# Fitting a minibinder to phosphoribosyl-AMP cyclohydrolase

The binder covers a patch of Pyrobaculum calidifontis phosphoribosyl-AMP cyclohydrolase that stretches from helices onto neighboring strands and loops. The helical part presents tryptophan, proline, valine and leucine side chains among charged and polar ones, and the strands and loops add a further mix of hydrophobic and polar groups.

None of these binders has been made or tested; structures and binding outcomes alike are computed.

Target sequence: MDAVPLATPEEAWRIAKSLNYRHIGGTVVAVVQDVETGEVLMVGHMDPVAVVLTLTTGLAHYYSTSRKRIWLKGETSGHYQIVKEFRTDCDGDAVVLKVVQIGAACHTGARSCFSSPASFKIRLNRDA

Starting binder sequence: PTRAERIAQEAIKLAEKGDFEGAIKLAEKHADTELGRQILRALEEIYGFLKKLEDEGDLDEAEEFKEFAKEVLRHIITLIMLLYRRKRAAQQ

Predicted starting complex, target first:
């Protein structure tokens, strides 16, 4: 596993304090992209602890709003996300993670949660 | 409960008390996956930063960071012990 820290503890702490955790469970939204293809893989939530853990380990950690706990992405499946880039949005209430995705990002087995069998796509009729 | 489960319970209790050195020491003894050792290393660095703040006289920042670091400790120790228990169960 080739994860490396993105920040020292001091840097990670300052970054975590700078964010605006205004969403459910005291979190920011995380949009997760495949670093190679740009494909959106999933959306998650991060509290300050998940942010510090992600930055200091290089492995994506999220906060489960339903279970109210931190989890390491892939802790059960082995489908870790090695973080290569962490970017904040203009309001500080969302981040983008660009990752090397090991295996499938979705619990259904799909690489992306937006291409799983349960998902659907609606598009405008080109001739309408 | 298995021996691995009892060790995990002990480590988590130490973490819940905010006993950084006790929890880290027990986790070091039983972190036997590369992932677990990597995550433990991050915790050791976080604790090192806390000690630096305390030793260098940044007491207001040290107190703020200490309360945050206790939350980090609890979550990291829980994760390390989850990985440890899984490894033991797989080896059964």
């Amino acid at each position: 596993m080739d994860a490396v820290p993105l920040a020292t503890p001091e840097e990670a702490w300052r970054i975590a304090k700078s964010l605006n955790y205004r969403h459910i469970g005291g979190t920011v939204v995380a949009v997760v992209q495949d670093v190679e293809t740009g494909e959106v893989l999933m959306v998650g939530h991060m509290d300050p602890v998940a942010v510090v853990l992600t930055l200091t380990t290089g492995l994506a950690h999220y906060y489960s709003t339903s279970r109210k706990r931190i989890w390491l992405k892939g802790e059960t499946s082995g489908h870790y996300q090695i973080v290569k880039e962490f970017r904040t949005d203009c309001d500080g209430d969302a981040v983008v993670l660009k990752v090397v995705q090991i295996g499938a990002a979705c619990h259904t087995g799909a690489r992306s949660c937006f291409s799983s069998p349960a998902s659907f796509k609606i598009r405008l009729n080109r001739d309408a | 409960p298995t021996r691995a489960e009892r060790i995990a319970q002990e480590a988590i209790k130490l973490a819940e008390k905010g006993d950084f050195e006790g929890a880290i020491k027990l986790a070091e003894k039983h972190a036997d996956t590369e992932l677990g050792r990597q995550i433990l290393r991050a915790l050791e660095e976080i604790y090192g930063f806390l000690k630096k703040l305390e030793d260098e006289g940044d007491l207001d920042e040290a107190e703020e960071f200490k309360e945050f670091a206790k939350e980090v400790l609890r979550h990291i120790i829980t994760l390390i012990m989850l990985l440890y228990r899984r490894k033991r169960a797989a080896q059964q």

The 92-residue binder meets the target with its third and fourth helices. Each round compares a variant with the current lead, the best design so far, beginning with the starting binder. Replacements are always in the binder, and target residues are identified as such.

## Along helices 3 and 4

Q: Would H75Y tighten or loosen the grip on the target?

A: It probably loosens the predicted grip, so the current lead stays. In helix 4, H75 rests against target I70. Tyrosine also reaches target L53, H61 and W71, and hydrogen bonds to target E75 and the backbone of target L72. These richer contacts do not explain the result, a reminder that touching more of the target need not improve a design.

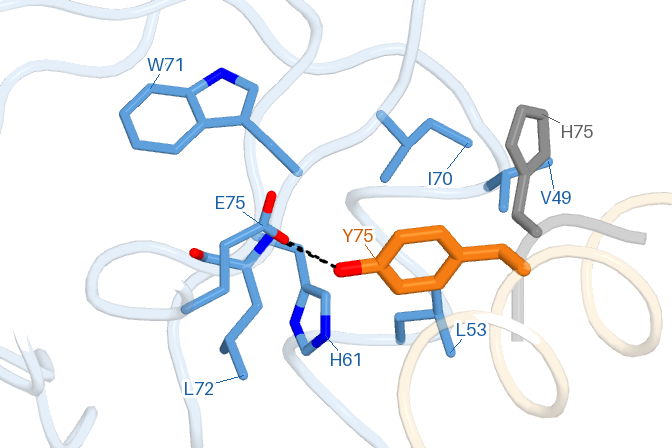
H75Y, with the old side chain in gray, the new one in orange, and target residues including L53, H61, I70 and W71 in blue. Throughout, dashed lines are the polar contacts of just the one model drawn; a bond that most other predictions lack is treated as absent in the text.

Q: Should I prioritize E28R/Q38I/L40Q when choosing which binders to make?

A: There is no particular reason to: predicted binding is about the same, and the variant is set aside. Positions 28 and 40 make no lasting contact with the target in either form. Q38, in helix 3, hydrogen bonds to the backbone of target A3 and T57, whereas isoleucine simply leans on target T57. Elsewhere, binder E34 picks up target M1 and binder V72 leaves target V49.

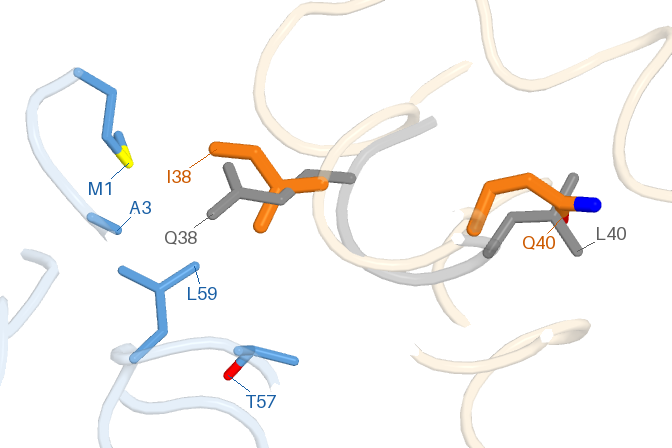
Q38I and L40Q, shown with target M1, A3, T57 and L59.

Q: If we swap in E64Y, does the binder hold onto the target any differently?

A: Not really; the modelled hold is much as before, and E64 stays. This helix 4 glutamate lies against target W13 and forms a salt bridge with target K17. Tyrosine keeps only the tryptophan contact, which suggests that the charge pair is dispensable.

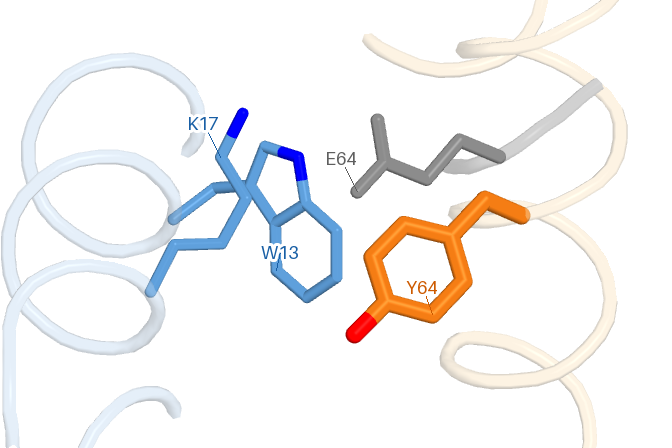
E64Y, shown with target W13 and K17.

Q: Is A42D/F49L/R86Q better, worse or the same as the current lead for binding?

A: Worse, by prediction, so it is dropped. In helix 3, A42 sits against target T56, a contact that aspartate gives up. F49 spans target P9, E10 and W13, while leucine misses the proline. Near the end of helix 4, glutamine trades the contacts of R86 with target E75 and T76 for target Y80. The whole binder also shifts, and no single replacement can be blamed.

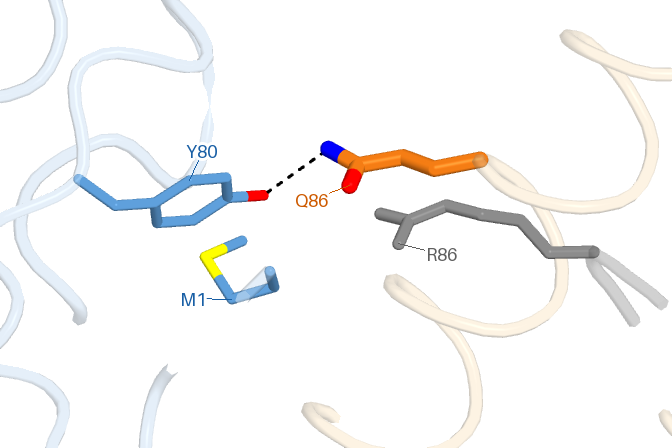
R86Q with target M1 and Y80, the old binder superimposed on the new pose.

Q: How does L35M/E45V/E64L change affinity for the target?

A: It lowers predicted affinity sharply and is not kept. In helix 3, L35 touches target L59 and Y80, and methionine adds target M1 and L72. Position 45 stays against target P9, while L64 keeps target W13 without the salt bridge. Binder A42 and I46 lose target T56 and P9, respectively, so helix 3 may sit less well, though the responsible replacement is unclear.

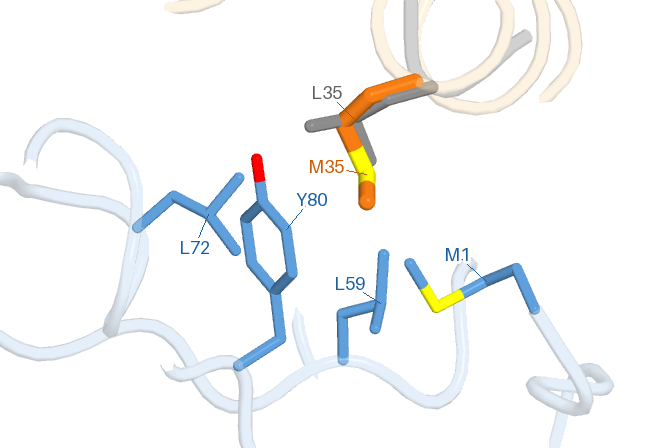
L35M, shown with target M1, L59, L72 and Y80.

## Beside the target's W13

Q: Would F65M make the grip tighter or looser?

A: Likely neither, according to the prediction, and F65 stays. Both side chains lie against target W13 from helix 4. Flexible, hydrophobic methionine can plausibly follow the tryptophan's surface much as a phenyl ring does.

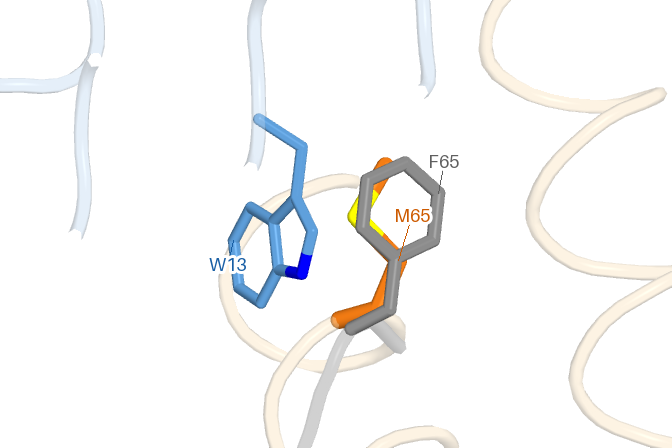
F65M, shown with target W13.

Q: Does F65Y deserve priority among binders to make?

A: No; predicted binding falls, so it is passed over. Tyrosine still meets target W13, and differs from phenylalanine only by a hydroxyl. Since methionine is tolerated, one reading is that a polar group on the tip of a rigid ring suits this spot poorly.

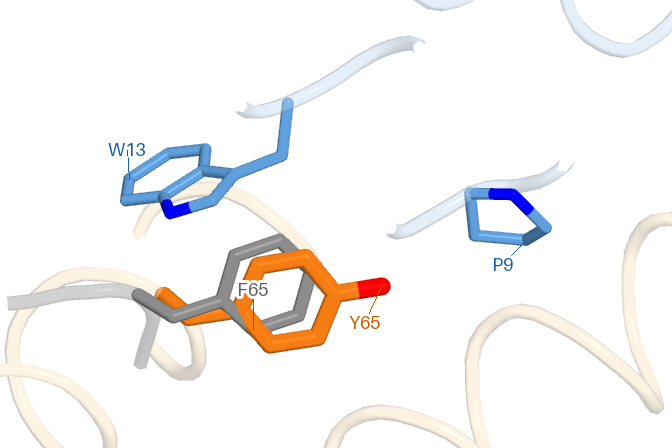
F65Y, shown with target P9 and W13.

## The target's strands and loops

Q: With E64Q/H75M/L79S swapped in, does the binder hold on any differently?

A: Not really; the computed hold is similar, and the current lead stands. Glutamine keeps target W13 but loses the salt bridge. M75 adds target L53 to the existing contact with target I70. Position 79 exchanges hydrophobic contact with target L72 for a serine hydrogen bond to target H61. Each change may be mild, or gains and losses may cancel.

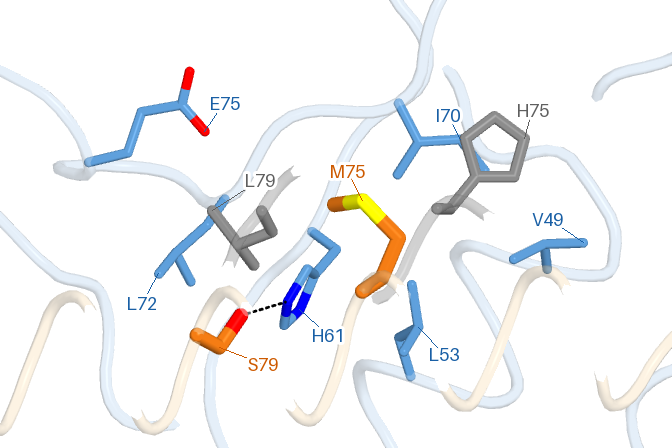
H75M and L79S, shown with target residues including L53, H61, I70 and L72.

Q: Does R86N bind better than the current lead, worse, or the same?

A: About the same in the prediction, so R86 stays. Asparagine preserves the hydrogen bond to the backbone of target E75 but no longer lies against target T76. Arginine's length and charge therefore seem unnecessary at this loop.

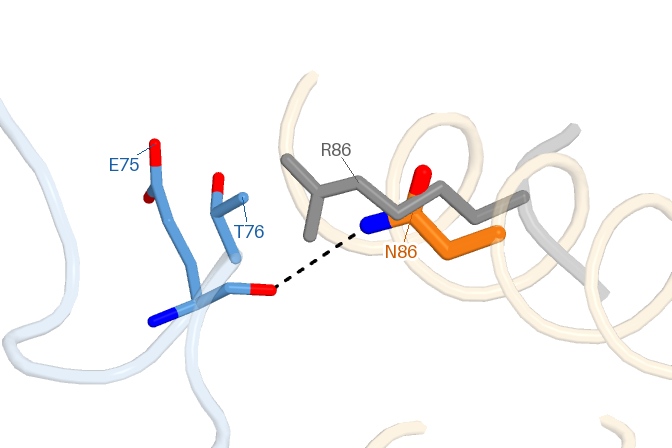
R86N, shown with target E75 and T76.

## Across the target's helices

Q: What does F49R do to affinity?

A: It greatly lowers predicted affinity and is rejected. F49 covers target P9, E10 and W13, but the arginine variant cannot be placed reliably on the target, so there are no new contacts to read. Proline and tryptophan are natural partners for an aromatic ring, and a flexible, charged side chain is plausibly a poor substitute, even with a glutamate nearby.

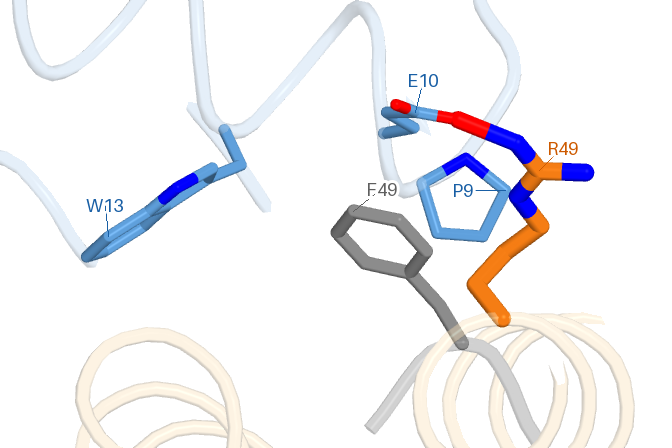
F49R, shown with target P9, E10 and W13.

Q: Would I46F/E71L/H75E tighten or loosen the grip?

A: It is predicted to loosen it and is not carried forward. I46 touches target P9, and phenylalanine extends to target V52 and T56. Position 71 stays on target V49, while binder E75 keeps target I70 and adds target V49. Meanwhile, binder A42 loses target T56 and binder F49 loses target P9. The new ring may displace its neighbors, but its effect is not isolated.

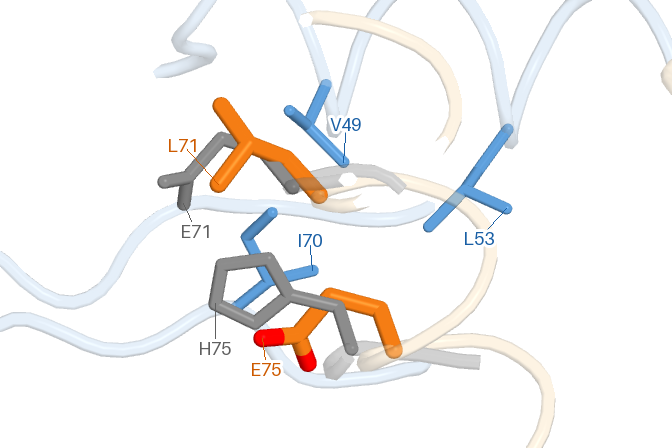
H75E and E71L, shown with target V49, L53 and I70.

Q: Should I put F65I high on the list to make?

A: No; expected binding falls steeply, and F65 remains. Isoleucine still touches target W13, so that contact alone does not explain the drop. With methionine tolerated and tyrosine unfavorable, the position seems sensitive to shape as well as polarity. Isoleucine branches next to the backbone and may fill the space awkwardly.

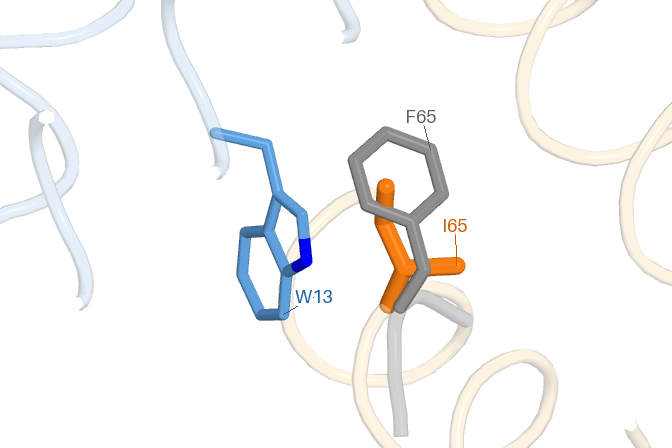
F65I, shown with target W13.

Q: If we swap in I76A, does the hold on the target change?

A: Yes, the binder is predicted to hold on better, and this variant becomes the current lead. I76, in helix 4, presses against target L53, which alanine only grazes. The larger side chain may crowd the interface, so that trimming it lets the helix settle more comfortably. Alanine's strong preference for helices could also help.

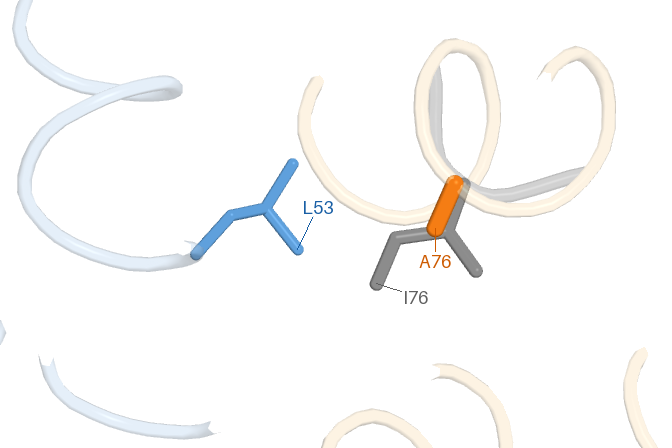
I76A, shown with target L53.

## The start of helix 3 and the middle of helix 4

Q: Is Q38S better, worse or the same for binding, compared with the current lead?

A: About the same, as modelled, so it is not adopted. In the current lead, Q38 hydrogen bonds to the backbone of target A3 and T57 and rests against target T57 and L59. Serine maintains none of this, suggesting that these interactions bring little net benefit.

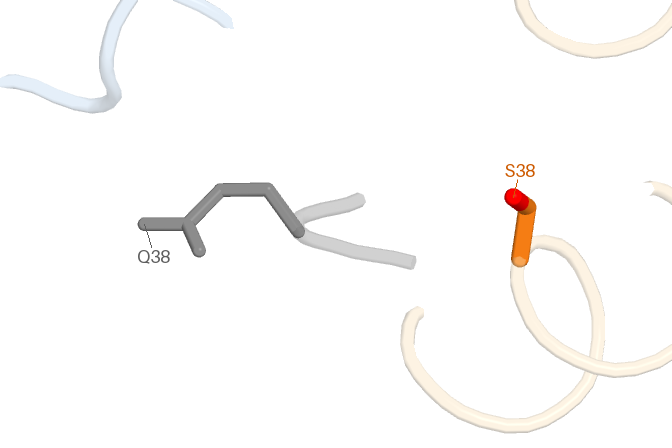
Q38S, with the old binder superimposed on the new pose and no target residue near enough to draw.

Q: How does L35A affect affinity?

A: It raises predicted affinity slightly and joins I76A in the current lead. L35 at this stage touches target M1, L59, L72 and Y80, of which alanine retains only the tyrosine. Binder L79 gains target W71. Less bulk may again ease the fit, consistent with the poor showing of the variant containing L35M, although that one carries other replacements.

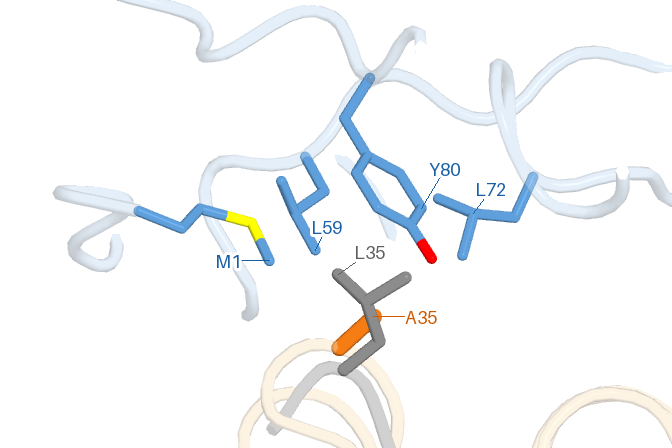
L35A, shown with target M1, L59, L72 and Y80.

Q: Would Q38I/E71P/H75E strengthen or weaken the grip?

A: It strengthens the predicted grip slightly, and all three replacements enter the current lead. Position 38 trades a hydrogen bond to the backbone of target A3 for contact with target T57 and L59. Proline sits against target V49, which E71 only brushes in the preceding lead. Binder E75 keeps the histidine's contacts with target V49 and I70. Nearby, binder F68 leaves target P48 and V49 and gains target A16.

Closer nonpolar contact may account for the gain, but the credit belongs to the set. Q38I also appears in an earlier neutral combination, and H75E in an unfavorable one.

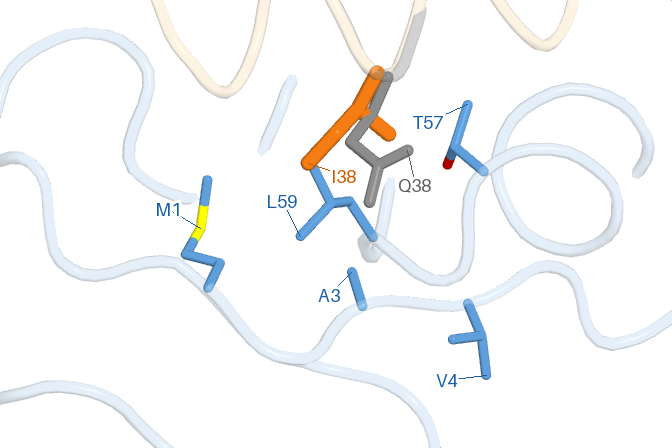
Q38I, shown with target M1, A3, V4, T57 and L59.

## The middle of helix 3

Q: Is E45R worth prioritizing?

A: Not especially; predicted binding is essentially unchanged, and E45 stays. Arginine keeps the contact with target P9 and adds a hydrogen bond to the backbone of target T56. The cost of ordering a long side chain may offset that bond.

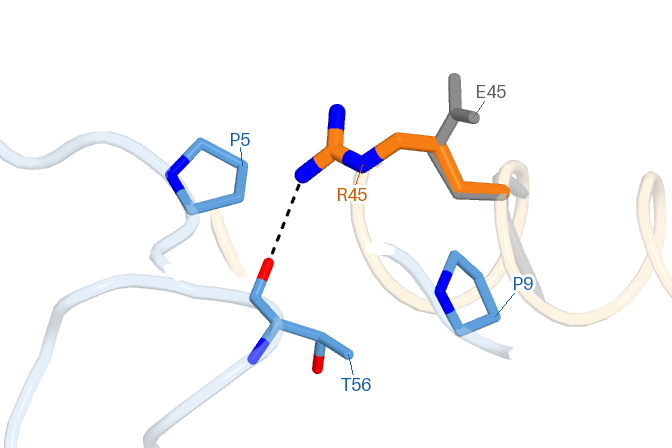
E45R, shown with target P5, P9 and T56.

Q: Does swapping in E45S alter the binder's hold?

A: Not really; the expected hold is similar, and the current lead stands. Serine also touches target P9. Negative, positive and small neutral side chains fare alike here, so charge and length appear to matter little.

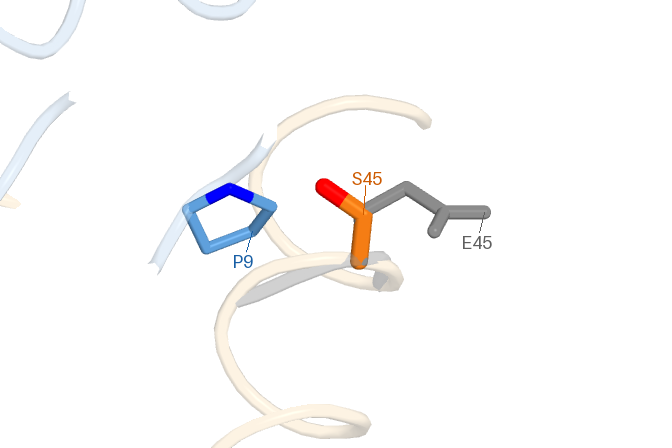
E45S, shown with target P9.

Q: Is Y47K a better binder than the current lead, a worse one, or the same?

A: About the same by prediction, and it is not kept. Neither tyrosine nor lysine engages the target consistently, which probably explains why such a large chemical change has so little effect.

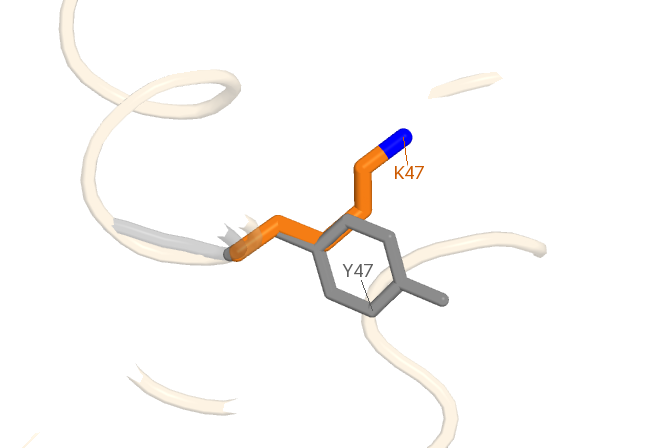
Y47K, with no target residue near enough to draw.

## The whole interface

The best design overall carries L35A/Q38I/E71P/H75E/I76A. It is predicted to bind far better than the starting binder, and its interface is modelled with confidence.

Final binder sequence: PTRAERIAQEAIKLAEKGDFEGAIKLAEKHADTEAGRIILRALEEIYGFLKKLEDEGDLDEAEEFKEFAKPVLREAITLIMLLYRRKRAAQQ

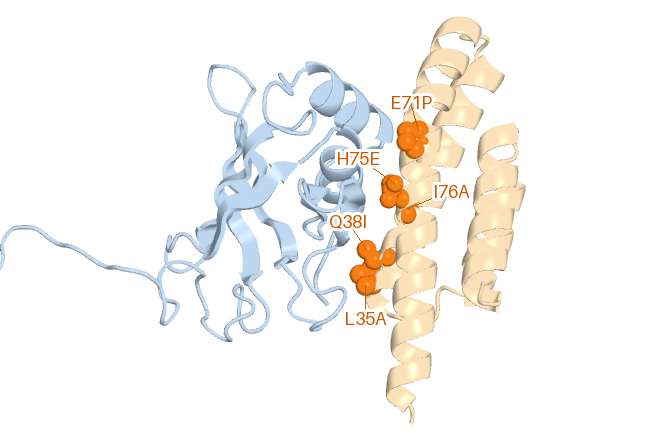
The final complex, with the target in pale blue, the binder in pale orange, and side chains that differ from the start as orange spheres.

The predictions favor a hydrophobic cluster around target W13, supplied by binder F49, F65 and F68, the last of which is never varied. Position 49 does best with phenylalanine among the residues tried, and position 65 accepts phenylalanine or methionine. Binder A42, I46 and V72 continue the nonpolar surface across the target's helices.

They also favor small side chains in particular places: alanine at 76, facing target L53, and more modestly at 35, beside target Y80. Binder I38, P71 and E75 add a slight advantage as a group. Positions 45, 47, 64 and 86 tolerate the single replacements tried there.

The predictions argue most strongly against arginine at 49, isoleucine at 65 and the L35M/E45V/E64L combination. They also disfavor tyrosine at 65, probably tyrosine at 75, and the combinations A42D/F49L/R86Q and I46F/E71L/H75E. On this surface, they reward keeping the aromatic cluster and trimming selected side chains more than adding bulk or hydrogen bonds.